The chemical problem at this site is how to cover a largely helical surface where leucines and aromatic rings lie among charged and polar side chains. A binder has to bury the greasy parts without stripping water from polar groups that it cannot pair. The target is the catalytic domain of a dual specificity phosphatase from a viral metagenome, and the binder is a nanobody. All structures and binding effects here are computed, and none is measured.

Target sequence: MSQVTENIWIGSYQDVCNDELLNERKITHVLCCGEELDLRAGYPYSKDRIGHKIPIEDNMADEKTLDRFMEGAAKLNEWISQGRRIIVHCMAGMSRSVSVVITYLIVYKGWSYQTAYTLVKLRRWQTNIHPEFVELLEEMNPSFTHP

Starting nanobody: QVQLVESGGGLVQAGGSLRLSCAASGRLSNLLALGWFRQAPGKEREIVGAIIQVPGMTYYADSVRGRVTISRDYAQNTVYLQMNSLKPEDTAVYYCAALLPYRIGGGGYFTGKFYWGQGTQVTVSS

A model of the two together, with the target as the first chain:
Amino acid sequence: MSQVTENIWIGSYQDVCNDELLNERKITHVLCCGEELDLRAGYPYSKDRIGHKIPIEDNMADEKTLDRFMEGAAKLNEWISQGRRIIVHCMAGMSRSVSVVITYLIVYKGWSYQTAYTLVKLRRWQTNIHPEFVELLEEMNPSFTHP
Amino acid sequence: QVQLVESGGGLVQAGGSLRLSCAASGRLSNLLALGWFRQAPGKEREIVGAIIQVPGMTYYADSVRGRVTISRDYAQNTVYLQMNSLKPEDTAVYYCAALLPYRIGGGGYFTGKFYWGQGTQVTVSS
């Protein structure tokens, strides 16, 4: 798993199922971005951790994908404003979860897509965003959020 | 294309210092970031720190924060990693890395591609 900002980590499903790893990072909040992913079996869902699921389909965008990205970004903004330590994940932690974090950086931090992508790619070099998601993220580009 | 050549690795005692150099050549006009990664035996490659070209800021991993400095000589196209107060856990192969924009499908989808140096070994003895 990779720390991409002070409060945000990105990881795989395997990472979030590793309770010791999450405890070492003092992770208290889990944002699941995978539609196919179970939030219960071996998952860190408990009264000691808060979870939220954004059901995003793997390897395709549809009419709801942008709204899902925006919902995840809004949840991140809420938790970050409270000082929470968050892992954002999907199956591999390379596309869906990355897309939600980039959406947060663009919409709530005012970064261009290129700057947000560069920061995440440096801190999580495994980043490999599906082309249909890139298309959506580029539409959030600096013409809407840049000073 | 882009070529990266590291130098300055070696054996150093704990508490010591090393300065790594990376000579970069080729087409760097669209560079997104330039920096350093490391890979310890049995571990995944991880970022140490990088200069992000836009907006022109520097990032350091928490594990090295306060002990390393990245600088760049634009005239020589060289990036440096100054490492101080070295610990045995800093033992790794250190890689210079350049992140350049790349578009799949002939300019369709924006992505980034890393170009890597050959690596230089840093060994910190106790």

Residues are numbered sequentially along each chain, with no antibody numbering scheme. At the start, the binder's CDR1 and CDR2 loops meet target residues including Q114, T118, L122 and R123, while CDR3 reaches others such as Y113, Y117, P131 and E138. Each trial makes substitutions in the template, meaning the best design so far, and is judged against it.

Trial 1 makes I104L in CDR3, where the isoleucine has no lasting contact with the target. After this substitution, the predicted affinity is about the same, and the template stays. The leucine only grazes target P131, probably too lightly to matter.

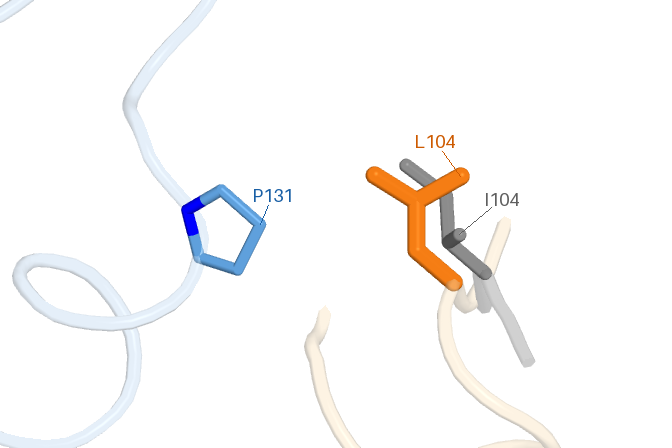
I104L beside target P131, with the old side chain gray, the new one orange and the target's residues blue. Throughout, dashed lines are the polar contacts of just the one model drawn; the description keeps to bonds found in a majority of the models.

Trial 2 pairs Y109W with F114L in CDR3. Binder Y109 rests on target P131, and binder F114 on target K121, L122 and W125. If you make both substitutions, modelled binding stays roughly put, so neither is kept. The tryptophan lies against target E135 instead, and the leucine holds K121 and W125. Contacts seem to be traded without net benefit.

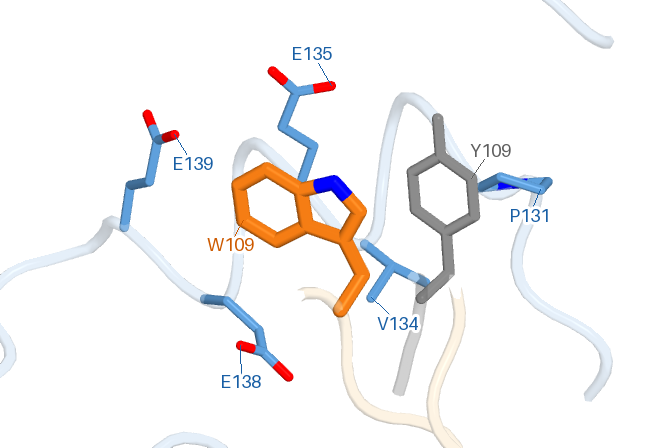
Y109W with target P131, V134, E135 and E138.

Trial 3 combines Y109S and F110W, replacing rings that lie on target P131 and on target Y113 and Y117, respectively. This variant is predicted to associate more readily than the template, and takes its place. The serine touches target V134, the tryptophan adds target Q114 to the two tyrosines, and both hydrogen-bond to target E138. A broader ring and well-placed donors for the carboxylate plausibly help, though this trial cannot divide the credit.

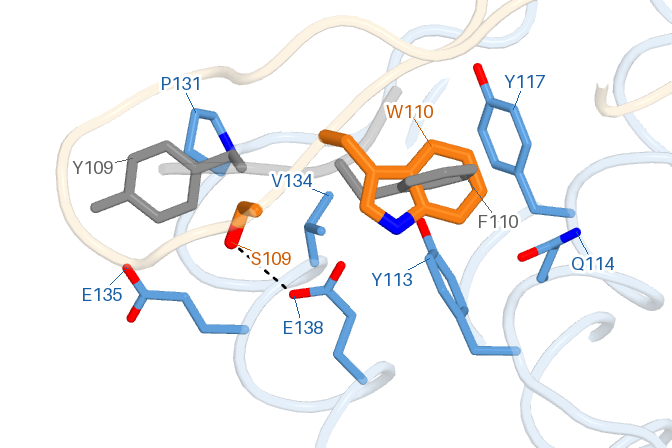
Y109S and F110W among target Y113, Q114, Y117, V134 and E138.

Trial 4 makes G108D at a CDR3 glycine with no regular target partner. Afterward the computed affinity is higher, and D108 is carried forward. The aspartate merely brushes target E138, a like charge, so its own contact does not explain the gain. The loop may settle differently, since binder I104 now reaches target V134 and binder W110 gains a backbone hydrogen bond with E138.

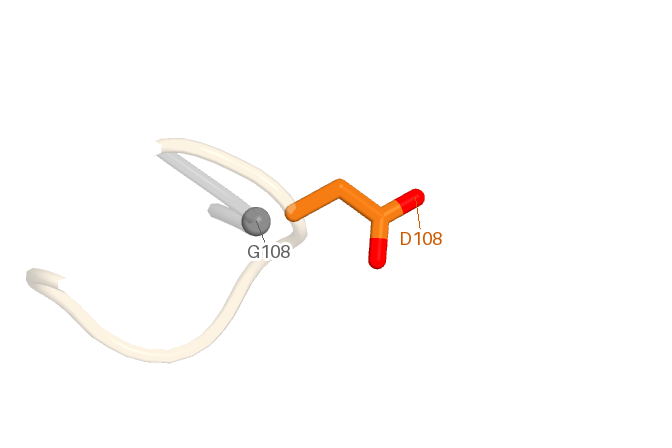
G108D, with no target residue near enough to be drawn.

Trial 5 makes A50E in CDR2, where the alanine sits against target L122. With this substitution, predicted binding goes down sharply, and the alanine stays. The glutamate keeps L122 and forms a salt bridge with target R123, but binder Y59 loses its hold on R123 and binder I52 leaves L122. The new ion pair apparently costs more in displaced neighbours than it returns.

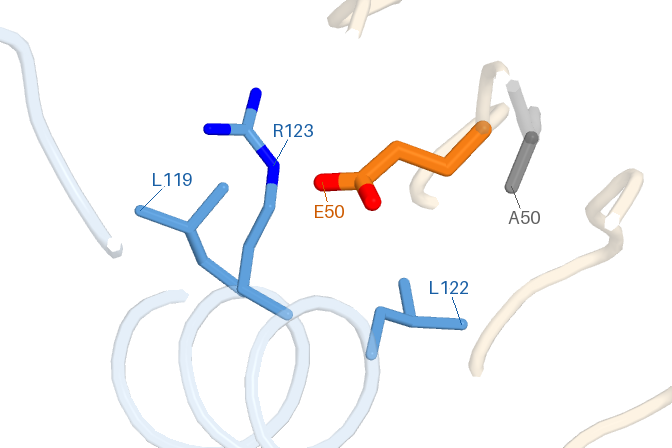
A50E with target L119, L122 and R123.

Trial 6 makes Y59E in CDR2, replacing a tyrosine that lies along target R123 and hydrogen-bonds to it. The variant is expected to bind more readily, and becomes the template. The glutamate forms a salt bridge with R123 and touches target L119, while binder Y60 gains a backbone hydrogen bond to R123. Compare position 50: the same charge meets the same arginine, but position 59 seems to have room for it.

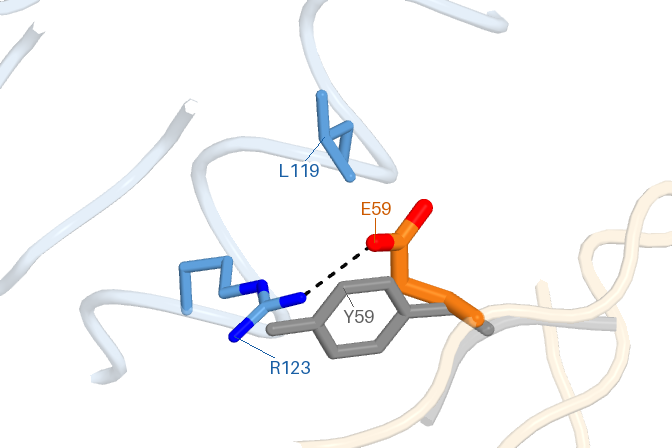
Y59E with target L119 and R123.

Trial 7 makes W110F, restoring the original residue where the tryptophan covers target Y113, Q114 and Y117. After the reversal, the modelled affinity is lower, so W110 remains. The phenylalanine makes backbone hydrogen bonds but no longer covers Y117, and binder T111 loses its hydrogen bond to that tyrosine. This isolates a contribution from the tryptophan, probably through its larger ring.

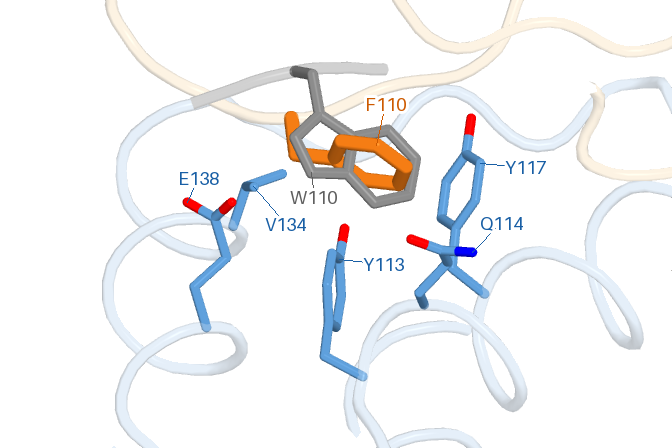
W110F among target Y113, Q114, Y117 and E138.

Trial 8 makes L32M in CDR1, where the leucine leans on target Q114. If you make this exchange, computed binding goes down, and the leucine is retained. The methionine lies against target Y117 and T118 instead. Both side chains are hydrophobic, so leucine's branched shape may be what suits this spot.

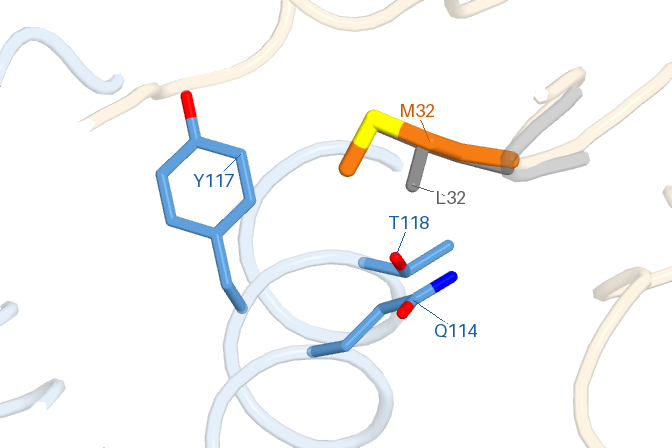
L32M with target Q114, Y117 and T118.

Trial 9 makes G112E in CDR3, where the glycine has a backbone hydrogen bond to target Y117. The variant is predicted to associate far less readily, and is set aside. The glutamate touches and hydrogen-bonds to Y117, yet binder I104 comes off target P131 and V134, and binder W110 off target Q114. A side chain here likely pushes the loop out of position.

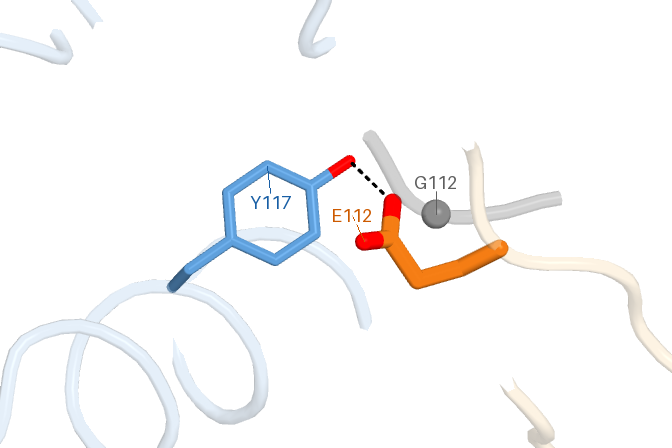
G112E beside target Y117.

Trial 10 joins I104M with G112F. In the template, the isoleucine rests on target P131 and V134, and the glycine bonds to target Y117. After both substitutions, the expected affinity is much lower, and neither is adopted. The phenylalanine lies on Y117, the methionine finds no stable partner, and binder W110 loses target Y113 and Q114. Crowding at 112 would again fit, although the methionine may share the blame.

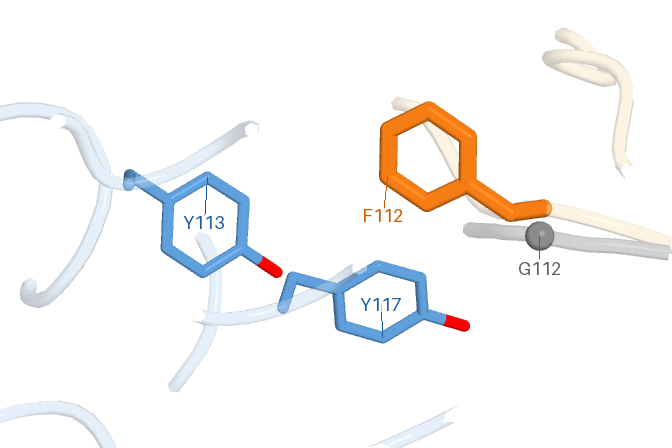
G112F with target Y113 and Y117.

Trial 11 makes L32K at the leucine that contacts target Q114. If you put lysine here, predicted binding falls steeply, and the template is unchanged. The lysine only skims target T118, and binder T111 loses its hydrogen bond to target Y117. The likely cost is giving up a fitted hydrophobic contact for a charge with no partner.

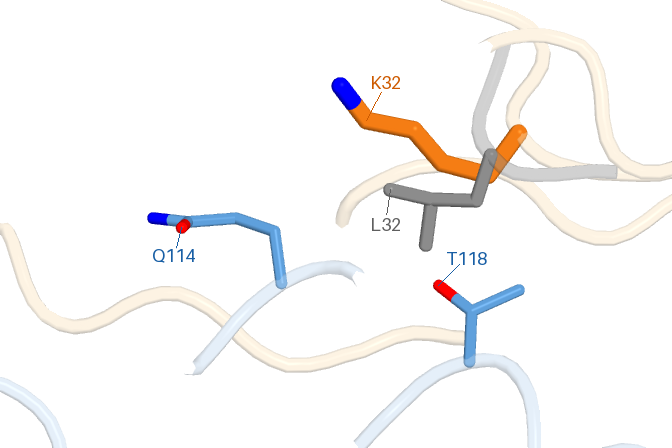
L32K with target Q114 and T118.

Trial 12 makes I52Y in CDR2, where the isoleucine nestles among target T118, L119 and L122. In the model, this variant binds less readily, so I52 stays. The tyrosine keeps those neighbours and adds target T115, but binder V54 loses its backbone hydrogen bond to T115. The bulkier ring may prop the loop away from the helix, so touching more residues need not mean fitting better.

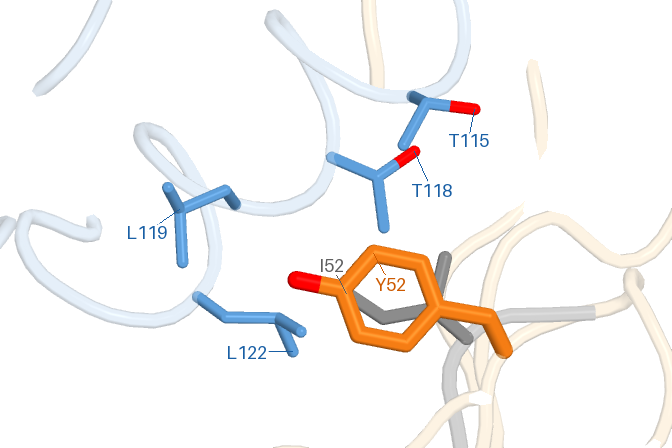
I52Y among target T115, T118, L119 and L122.

Trial 13 makes L99D in CDR3, where the leucine lies against target T118 and K121. After this substitution, the computed affinity is far lower, and the leucine is kept. The aspartate hardly reaches target Y117, T118 and K121, and forms no salt bridge. Lysine has a long hydrocarbon stem as well as a charged tip, and this position probably needs to cover the stem.

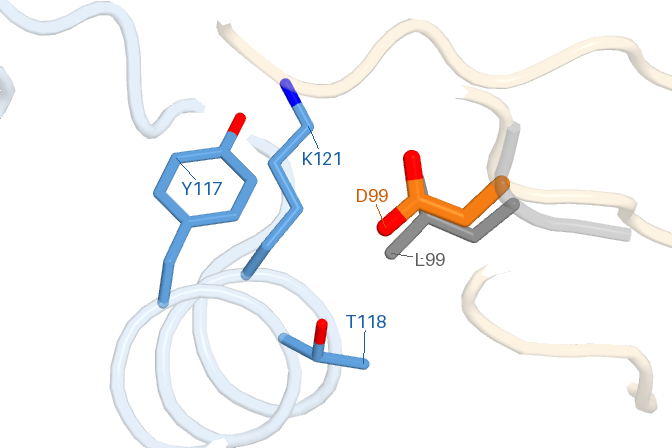
L99D with target Y117, T118 and K121.

Trial 14 combines W110L and G112E, changing the ring on target Y113, Q114 and Y117 and the glycine bonded to Y117. If you make both, modelled binding drops a long way, and the template stands. The leucine has no persistent contact, while the glutamate again engages Y117. G112E alone already gives a large predicted loss, so the leucine's share is unclear.

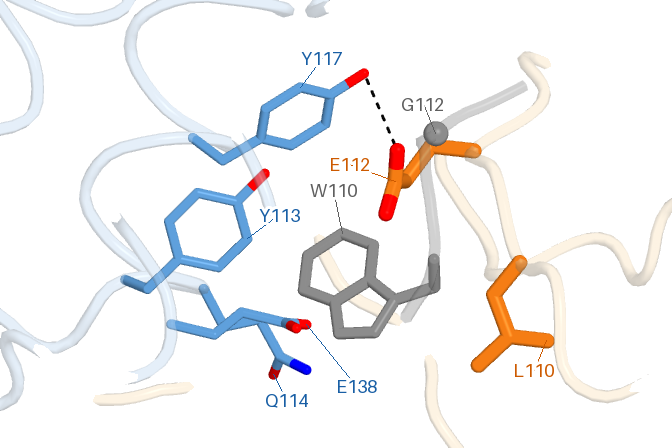
W110L and G112E with target Y113, Q114, Y117 and E138.

Trial 15 makes V54H in CDR2, where the valine has a backbone hydrogen bond to target T115. The variant is predicted to associate about as readily as the template, and is not taken up. Histidine preserves that bond, while some CDR3 contacts come and go. An interaction made through the backbone presumably depends little on the side chain.

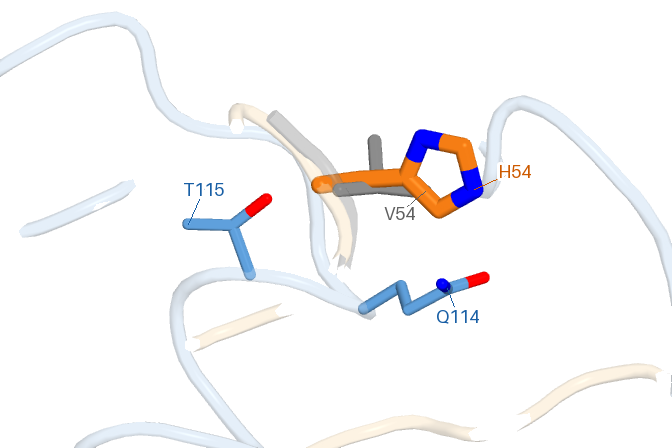
V54H with target Q114 and T115.

Trial 16 makes T111S in CDR3, where the threonine hydrogen-bonds to target Y117. After the swap, the expected affinity is essentially the same, and T111 stays. Serine makes the same bond, which suggests that the hydroxyl does the work and the methyl group is dispensable.

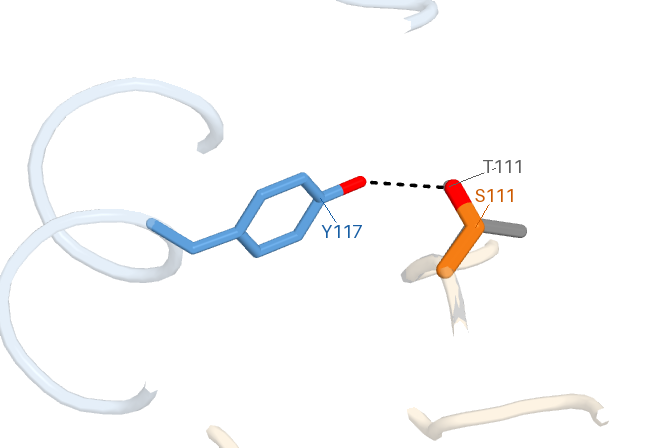
T111S beside target Y117.

Trial 17 makes F114I at the binder ring that contacts target K121, L122 and W125. If you put isoleucine here, computed binding holds about level, and the template keeps F114. Like the leucine in trial 2, isoleucine retains K121 and W125, so an aliphatic side chain appears to be enough.

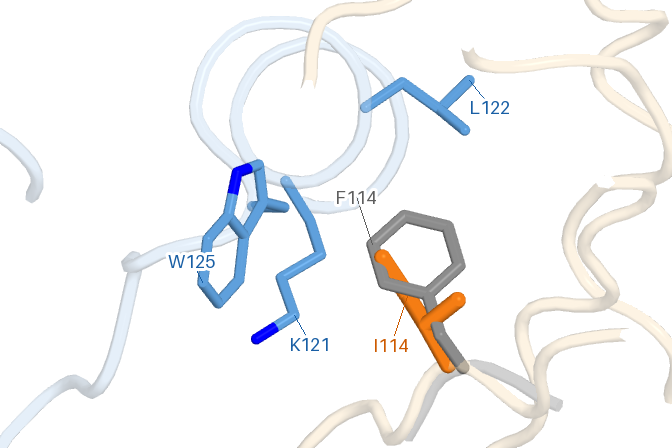
F114I with target K121, L122 and W125.

Trial 18 pairs L32T with W110L. The original leucine touches target Q114, and the tryptophan spans target Y113, Q114 and Y117. This variant is predicted to bind far less readily, and is dropped. The threonine keeps Q114 and hydrogen-bonds to target T118, but binder L110 makes no lasting contact, and binder S109 and T111 lose their hydrogen bonds. Removing the large ring is a plausible cause, though neither substitution is tested alone.

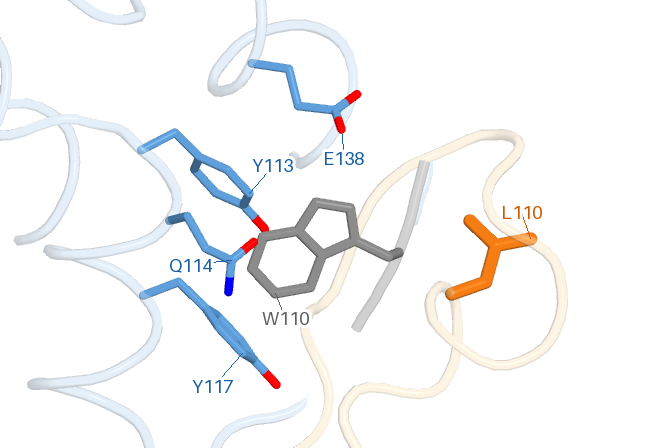
W110L with target Y113, Q114, Y117 and E138.

The best design overall is the template from trial 6, carrying Y59E, G108D, Y109S and F110W. It is predicted to bind far better than the starting nanobody, and its interface is modelled with confidence.

Final nanobody: QVQLVESGGGLVQAGGSLRLSCAASGRLSNLLALGWFRQAPGKEREIVGAIIQVPGMTEYADSVRGRVTISRDYAQNTVYLQMNSLKPEDTAVYYCAALLPYRIGGGDSWTGKFYWGQGTQVTVSS

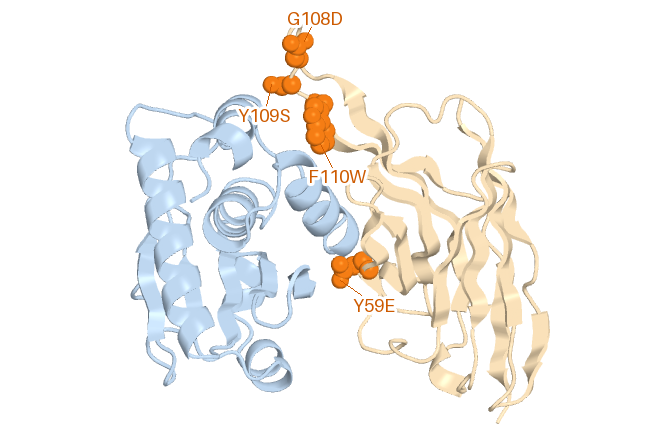
The whole final complex, with the target pale blue, the binder pale orange and side chains that differ from the start as orange spheres.

The predictions favor a binder that fits hydrophobic side chains closely along the target helix from Y113 to R123. At binder position 110 they prefer tryptophan, spread over target Y113, Q114 and Y117. They also favor branched hydrophobic residues: leucine at 32 against target Q114, isoleucine at 52 among target T118, L119 and L122, and leucine at 99 against target T118 and K121. Binder position 114 accepts either a ring or an aliphatic group.

Around this core, the predictions favor glutamate at binder position 59 for target R123, and aspartate at 108, whose benefit seems indirect. Serine at 109, introduced together with W110, offers a hydroxyl to target E138. Either threonine or serine at 111 serves target Y117, and position 54 tolerates histidine as well as valine.

Binder positions 50 and 112 are best left as alanine and glycine. The substitutions to avoid, on these predictions, are an acid at 50 or 99, lysine or methionine at 32, a bulky ring at 52, a smaller residue at 110 and a large side chain at 112.